A single leucine on one of the target's helices sits among several side chains of the starting nanobody: two phenylalanines, a tryptophan and an aspartate. The target is a DUF5133 domain-containing protein from an unclassified Streptomyces, and the site is mostly helical, with hydrophobic patches bordered by charged residues.

Target sequence: MITPPPQTLRALLARYAEACVRMLEADTAARRRVVQDTAYTLCVATGTCDIKDALAEADRLLAEGRSDASVRRPGAGRDQAGQTLVA

Starting nanobody: QVQLQESGGGLVQAGGSLRLSCAASGQTNSILFMGWFRQAPGKEREFVALILNIVFFKYYADSVQGRFTISRDNAETTVYLQMNSLKPEDTAVYYCAATSLRGIPNLIQDDYWGQGTQVTVSS

The predicted pose of the binder on its target:
């Protein structure tokens, strides 16, 4: 899975957050589907199987983008250059 | 199974500040995000601020941008809303909201709301 650029990842997070706000304002089937669709897109972009893992991976990727530690990742992870965990 | 308890509301003069708190209890490790909404008499509930619990991401309504700050206590599942430069139009009941996921593959999303706390801003 190719690691998305940080700007792309932030845009996907914003789309998910907006979907969540709309669903909280009025809980409808259409709004729940948008939440599900944006969550799925985040899962694909982060190479994860559910939204909870997608958010955790997004957080890790964005934090790593602020530092130059290319090999410092707990567990399984991706970065902007397709880096993998050395361990 | 998430319970939300707001506190910190009250009466304040225009230009003043208040800090609202929302303490979450129960199955809090399943919470994806928490936020604040408000409702003035005769108006629909409107979004104020949201914070994603796992990724460091905050989102604000345009009407409060730059005046309100949402934050989270690292040690507890408590969310705060710092309200500065308050205006009479900020008068409302403020509600804490949370969303959690259940099931596999996360098919069920439960929304939870607090009872609300009154904020009154006088001229």
């Amino acid at each position: 899975m190719i690691t998305p650029p940080p700007q792309t990842l932030r845009a996907l997070l914003a789309r998910y957050a907006e979907a969540c706000v709309r669903m909280l304002e009025a809980d409808t089937a259409a709004r729940r589907r948008v939440v599900q669709d944006t969550a799925y897109t985040l899962c694909v972009a982060t190479g994860t199987c559910d939204i909870k893992d997608a958010l955790a991976e997004a957080d890790r990727l964005l934090a790593e983008g602020r530092s130059d530690a290319s090999v410092r990742r707990p567990g399984a992870g991706r970065d902007q250059a397709g880096q993998t965990l050395v361990a | 199974q998430v319970q939300l308890q707001e506190s910190g509301g009250g009466l304040v003069q225009a230009g003043g500040s208040l800090r609202l708190s929302c303490a979450a209890s129960g199955q809090t490790n399943s919470i994806l995000f928490m936020g604040w909404f408000r409702q003035a008499p005769g108006k629909e509930r409107e979004f104020v601020a949201l914070i994603l619990n796992i990724v460091f991401f905050k989102y604000y309504a345009d009407s409060v941008q730059g005046r309100f700050t949402i934050s989270r206590d690292n040690a507890e599942t408590t969310v705060y809303l710092q309200m500065n430069s308050l205006k009479p139009e900020d008068t409302a009941v403020y509600y804490c909201a949370a969303t959690s996921l259940r099931g596999i593959p996360n098919l069920i999303q439960d929304d939870y709301w607090g009872q609300g706390t009154q904020v009154t801003v006088s001229s």

That leucine is L24. Numbering runs sequentially along each chain, with no antibody scheme. Every structure and every effect on binding here is computed by a model, and none is measured. Each mutant is built on the best design so far, which we call the baseline.

We begin in the binder's CDR3. With T99V in place, predicted binding is about the same as for the starting design. Threonine only grazes target L24, while valine, with a methyl in place of the hydroxyl, rests against it. Meanwhile binder F57 loses touch with target A17. The closer fit at L24 brings no net benefit here, and the baseline stays.

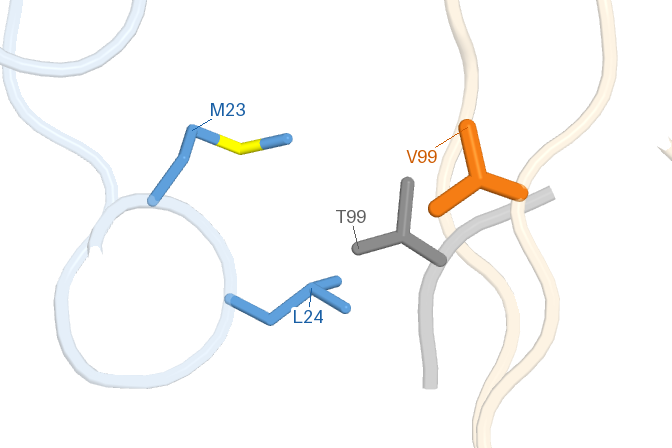
T99V beside target M23 and L24, with the old side chain in gray, the new one in orange and target residues in blue. These views use one predicted model apiece and draw its polar contacts as dashes; a bond that most other predictions lack is treated as absent in the text.

Our model suggests that L32K, in CDR1, hinders recognition of the target. The binder's leucine lies against target I51 and K52. Lysine keeps only the K52 contact, and the binder settles into a different position. Trading a hydrophobic partner for I51 for a positive charge beside another lysine is the likely cost, and L32 stays.

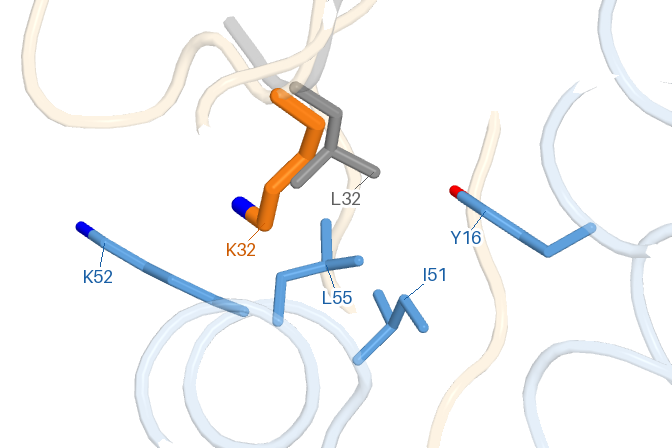
L32K with target Y16, I51, K52 and L55.

All told, the Y59F mutant is predicted to bind more weakly. This CDR2 tyrosine leans on target E18 and V21. Phenylalanine keeps both and adds target L85, while nearby binder F57 swaps target A14 and A17 for R10. The hydroxyl may suit the polar surroundings of E18, or the rearranged neighbor may be to blame. The contacts don't settle it, and the edit is dropped.

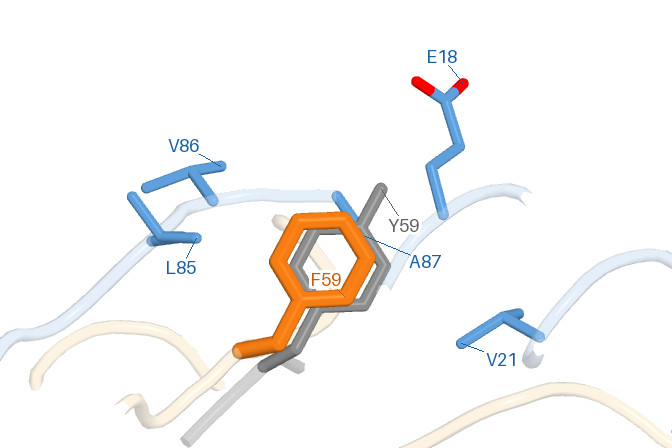
Y59F with target E18, V21, L85, V86 and A87.

Here is the computed call for K58T, also in CDR2: binding is up. Neither lysine nor threonine has a lasting contact with the target, but binder V55 now reaches target L55. Any benefit is probably indirect, perhaps because a β-branched residue steadies the strand between binder F57 and Y59. K58T joins the baseline.

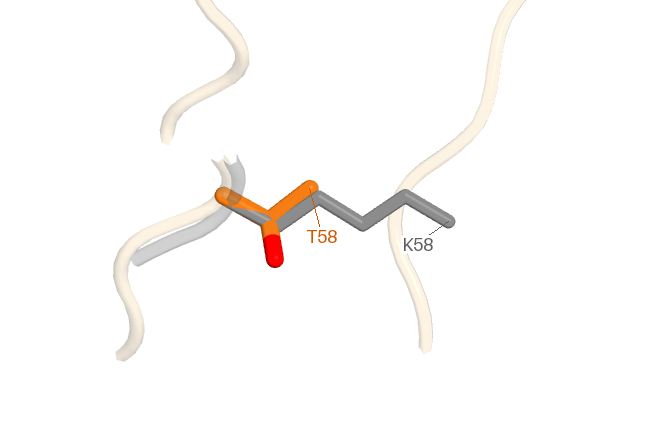
K58T, with no target residue near enough to draw.

Assuming the binder acquires L107G, the complex is expected to be about as stable as before. This CDR3 position stays clear of the target as either leucine or glycine, and the other contacts hold. Losing the side chain seems to cost little, but it earns nothing, so the baseline is unchanged.

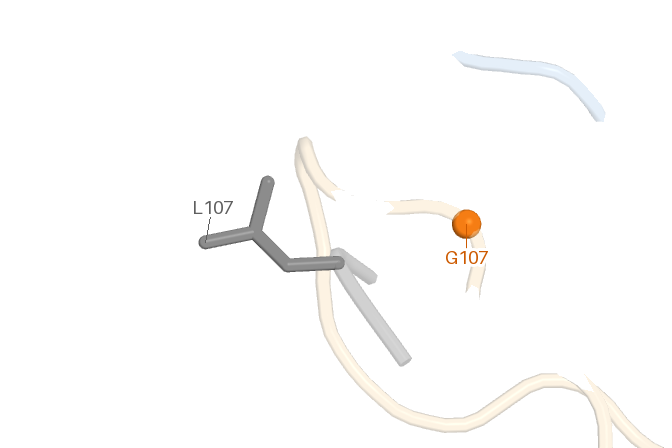
L107G, with no target residue near enough to draw.

In terms of predicted binding, the pair V55W and Q109L makes the binder far inferior to the baseline. Binder V55 nestles among target L13, L55, A58 and D59. Tryptophan keeps only D59 of these and reaches L62, and binder I54 loses target K52. In CDR3, Q109 brushes target Y16, M23, R32 and V35, whereas leucine settles on M23. The tryptophan looks too large for the valine's niche, though the two edits can't be judged separately. Neither is kept.

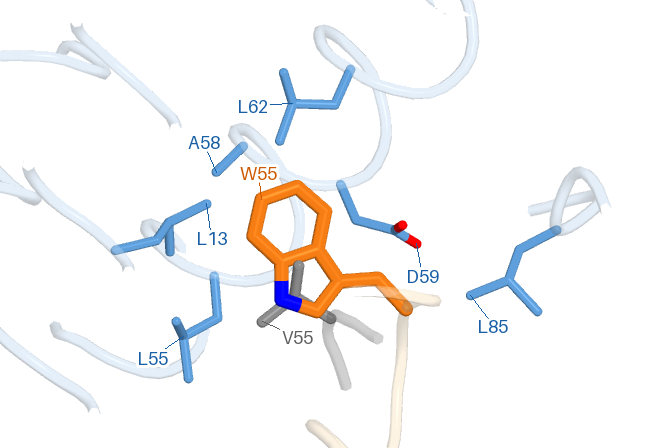
V55W with target L13, L55, A58, D59, L62 and L85.

With N29Q and L50Y in place, modelled binding is far weaker than for the baseline. Binder N29 has a backbone hydrogen bond with target K52, which dwindles to a glancing contact with glutamine. Binder L50 only skims target A17 and V21, while tyrosine presses against V21 and L24. The binder moves, its F33 leaves target L24 for Y16, and its I104 meets target D50. The larger ring may be crowding F33 out, but either edit could be responsible, and both are dropped.

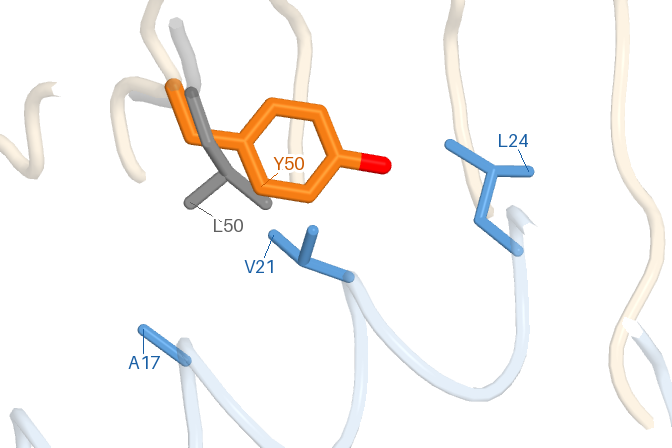
L50Y with target A17, V21 and L24.

Our model suggests that L32W severely hinders recognition of the target. In this baseline the binder's leucine touches target I51, and tryptophan spreads over I51, K52 and L55. Binder L50 also gains target A17. However, the hydrogen bond from binder N29 to target K52 disappears, and binder Y59 comes off target V21. Taken with L32K, this suggests that the spot suits a hydrophobic side chain of modest size. The leucine stays.

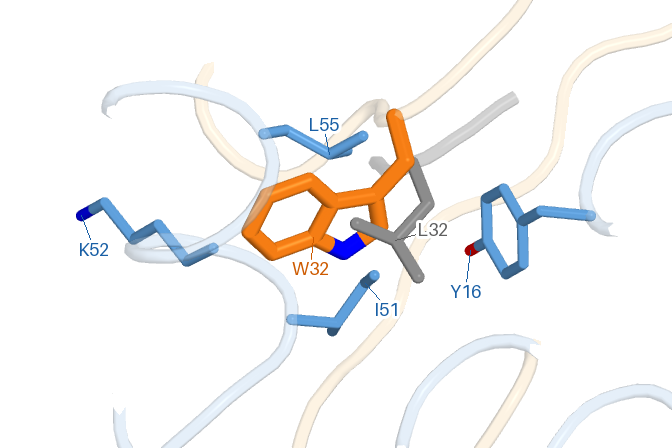
L32W with target Y16, I51, K52 and L55.

All told, the mutant carrying F57R and Q109P is predicted to bind far more weakly. Binder F57 covers target L13, A14 and A17, of which arginine retains only L13. Proline firms up the light contacts of Q109 with target M23 and V35 and has a backbone hydrogen bond with target R32. The binder repositions, gaining a hydrogen bond from its R45 to the backbone of target L24, but its V55 loses target L13 and its Y59 loses E18 and V21. The loosened CDR2 seems to outweigh the gains, and the pair is discarded.

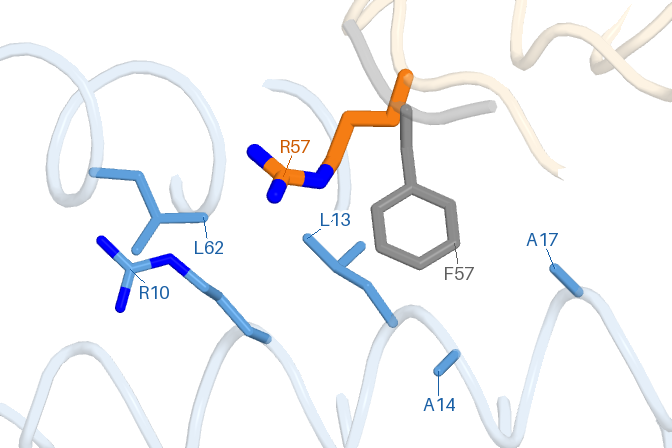
F57R with target R10, L13, A14, A17 and L62.

Here is the computed call for F57R alone: binding is sharply down. The arginine abandons the phenylalanine's patch on target L13, A14 and A17 and ends up against target R10, positive charge beside positive charge. The binder is again displaced, and its Y59 slides from target E18 and V21 to A14. This edit is therefore enough for a large predicted loss without Q109P, probably because a flexible, charged chain is a poor cover for a hydrophobic patch. F57 stays.

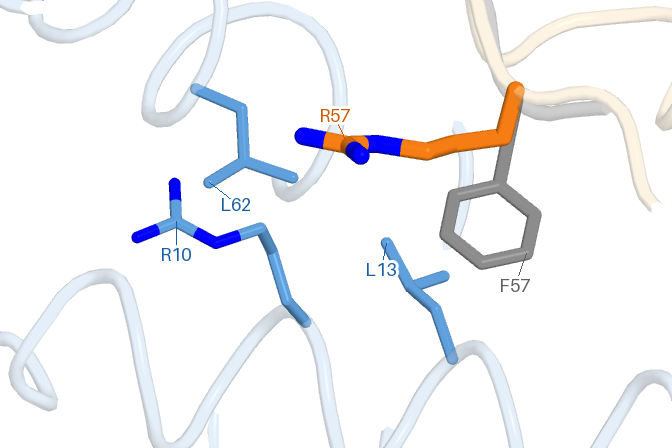
F57R with target R10, L13 and L62, the old binder overlaid on the new pose.

Assuming the binder acquires L52N and D111P, the complex is expected to be far less stable. Binder L52 lightly touches target L13, Y16 and L55, and asparagine grazes only L55. Proline keeps the contact of D111 with target L24 and removes a negative charge near target D27. The binder sits differently, with new contacts that include a backbone hydrogen bond between its F47 and target E25, but its V55 loses target L13 and its N29 loses the bond to target K52. A polar group in a greasy spot could explain the result, as could proline's constraint on the backbone. Neither edit is carried forward.

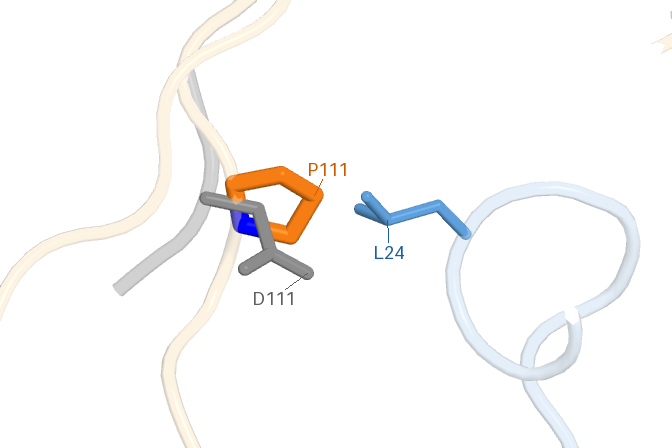
D111P with target L24, the old binder overlaid on the new pose.

In terms of predicted binding, F33Y makes the binder superior to the baseline. Both rings sit against target C20 and L24, so this CDR1 edit preserves the fit while adding a hydroxyl. Binder L50 closes in on target A17, and the bond between binder N29 and target K52 is lost, which suggests that bond is dispensable. No new hydrogen bond appears to explain the gain. F33Y joins K58T in the baseline.

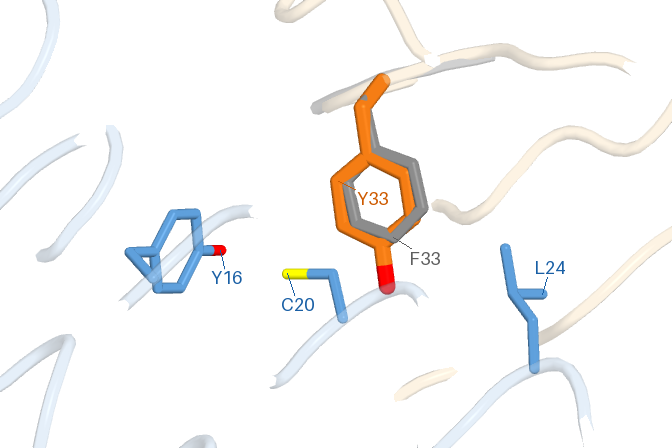
F33Y with target Y16, C20 and L24.

With F57W in place, modelled binding is far weaker than for the baseline. Like arginine, tryptophan fails to cover target A14 and A17, and it holds only L13. The binder shifts, its V55 loses target L13 and its D111 approaches the like-charged target D27, although the N29 hydrogen bond returns. Being aromatic is apparently not enough: the shallow surface over two alanines seems to fit phenylalanine's shape. The baseline keeps F57.

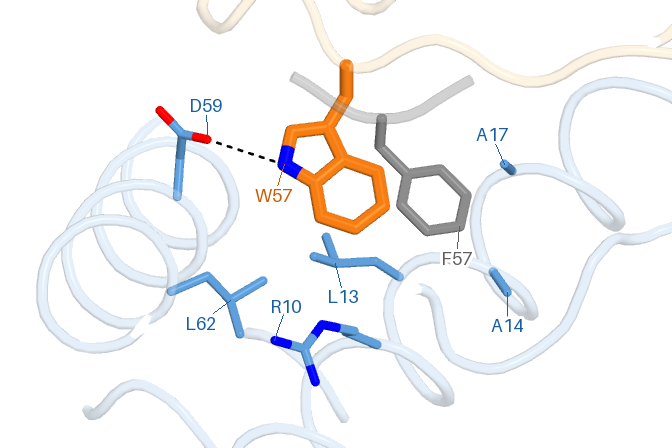
F57W with target R10, L13, A14, A17, D59 and L62.

Our model suggests that V55F together with N106R severely hinders recognition of the target. Phenylalanine gives up the valine's seat among target L13, L55, A58 and D59, and just skims D59. In CDR3, a faint contact between N106 and target K52 gives way to arginine lying against target D50. The binder moves, regaining the N29 bond while its I54 loses target K52. Both large rings tried at binder position 55 leave the niche, which points to a size limit, though each came with a second edit. This pair is dropped too.

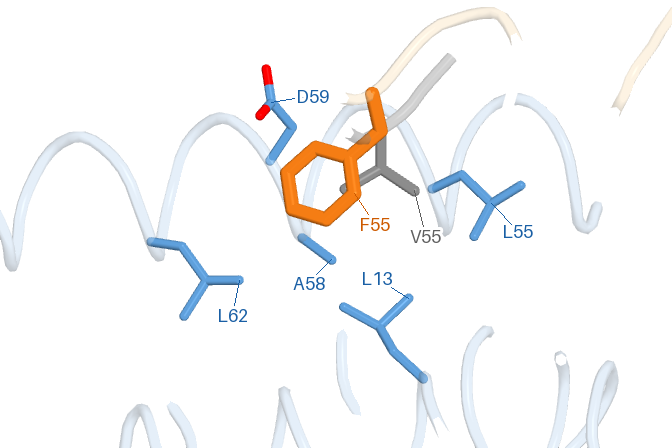
V55F with target L13, L55, A58, D59 and L62.

All told, the Y59D mutant is predicted to bind far more weakly. The binder's tyrosine now spans target A17, E18 and V21, and aspartate holds none of them. The binder changes position, again bringing its D111 near target D27. A short acid probably can't replace the ring's broad surface, and its charge is a poor match for the region around E18. Y59 stays.

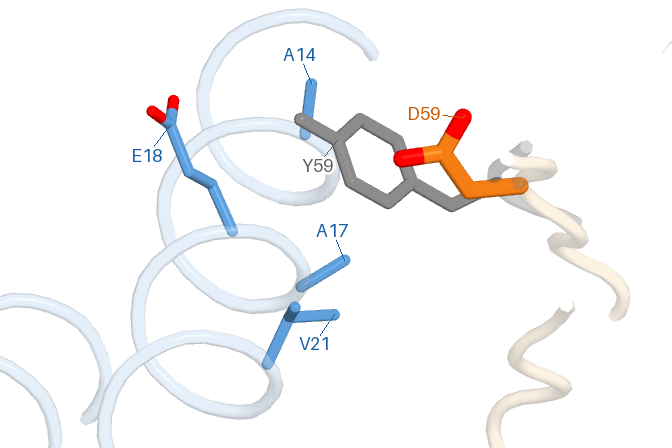
Y59D with target A14, A17, E18 and V21.

Here is the computed call for T99V combined with D111S: binding is up. Valine again makes firm contact with target L24 where threonine only grazed it, while serine draws back from L24 compared with aspartate. The binder resettles, and its Q109 forms a hydrogen bond with target Y16 and a backbone one with target R32. Removing an acid that tends to stray near target D27 may help. T99V alone made little difference, but that was on an earlier baseline and D111S is never tested alone, so the credit belongs to the pair. Both join the baseline.

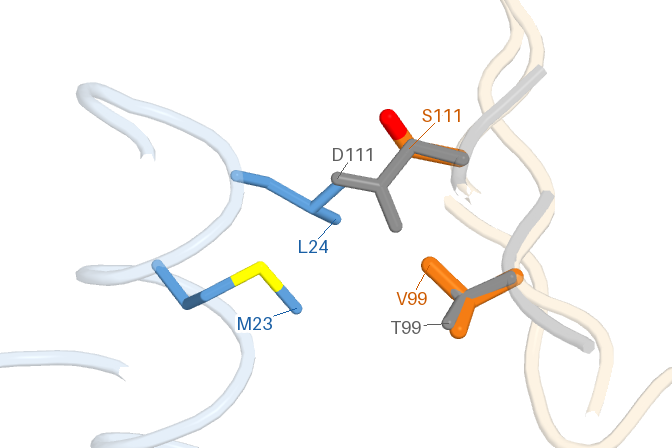
T99V and D111S with target M23 and L24.

Assuming the binder acquires I54E, the complex is expected to be about as stable as before. Glutamate lies against target K52, L55 and A56, just as this CDR2 isoleucine does. The N29 bond reappears, while binder F57 loses target R10 and binder L101 loses target K52. The glutamate's methylenes may stand in for the isoleucine, with the nearby lysine making its charge tolerable. Without a clear gain, I54 stays.

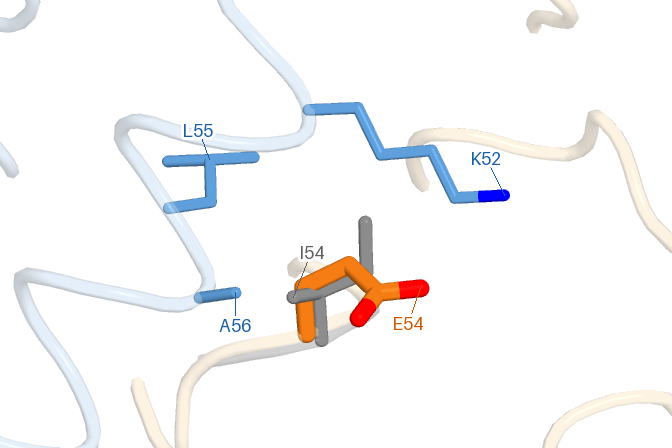
I54E with target K52, L55 and A56.

In terms of predicted binding, L107G on this newer baseline leaves the binder on par with it. As before, neither side chain engages the target. Binder L32 trades target L55 for K52, and binder P105 meets target D50, with no evident net effect. The edit is not adopted.

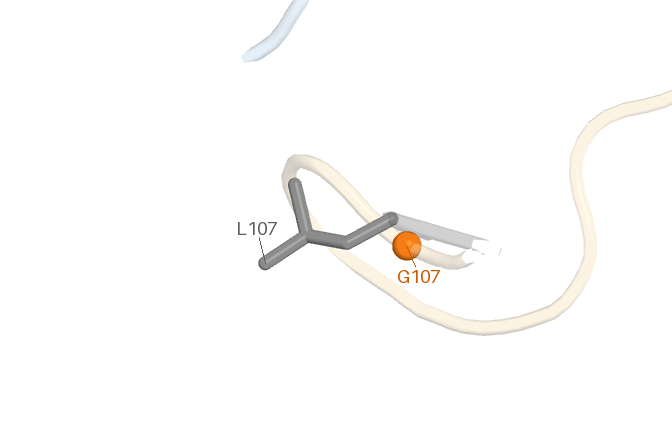
L107G, again with no target residue near enough to draw.

With Y59E in place, modelled binding is weaker than for the baseline. Tyrosine rests on target A17, E18, V21 and L85, whereas glutamate loses that footprint and puts its negative charge beside E18. Binder F57 swaps target R10 for A17, and binder Q109 loses its hydrogen bond to target Y16. Lost surface and charge repulsion are plausible causes, and with phenylalanine and aspartate also falling short, tyrosine stays.

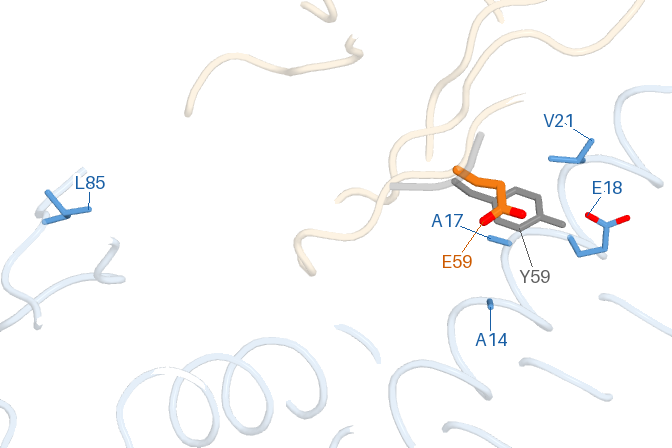
Y59E with target A14, A17, E18, V21 and L85.

The best design overall carries F33Y, K58T, T99V and D111S. It is predicted to bind far better than the starting nanobody, and the model is confident in its interface.

Final nanobody: QVQLQESGGGLVQAGGSLRLSCAASGQTNSILYMGWFRQAPGKEREFVALILNIVFFTYYADSVQGRFTISRDNAETTVYLQMNSLKPEDTAVYYCAAVSLRGIPNLIQDSYWGQGTQVTVSS

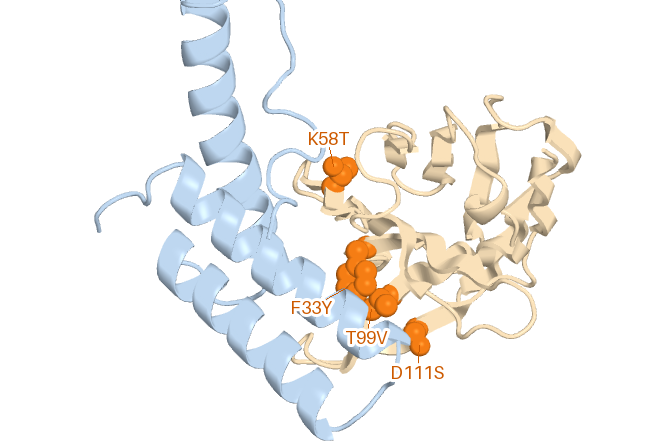
The whole final complex, with the target in pale blue, the binder in pale orange and the side chains that differ from the start as orange spheres.

So what does this target want? The predictions favor a close hydrophobic fit along the helix from target L13 to L24. Binder Y33, F37, V99 and W113 surround L24, with tyrosine preferred over phenylalanine at 33, while binder F47 and L50 cover target V21. In CDR2, the model favors phenylalanine at 57 over target L13 and A14, tyrosine at 59 across target A17, E18 and V21, and probably a compact valine at 55 between target L13 and L55. A mid-sized leucine at binder position 32 suits target I51.

Polar contacts complete the modelled interface: binder Q109 hydrogen-bonds with target Y16 and R32, and binder F56 has a backbone hydrogen bond with target D59. The predictions also favor threonine at binder position 58, away from the target, and a small, neutral serine at 111 when paired with V99. Binder position 54 tolerates glutamate and 107 tolerates glycine.

What the predictions discourage is extra bulk or misplaced charge where the fit is already close: tryptophan at binder positions 32 and 57, probably any large ring at 55, a positive side chain near target R10 or K52, and an acid facing target E18.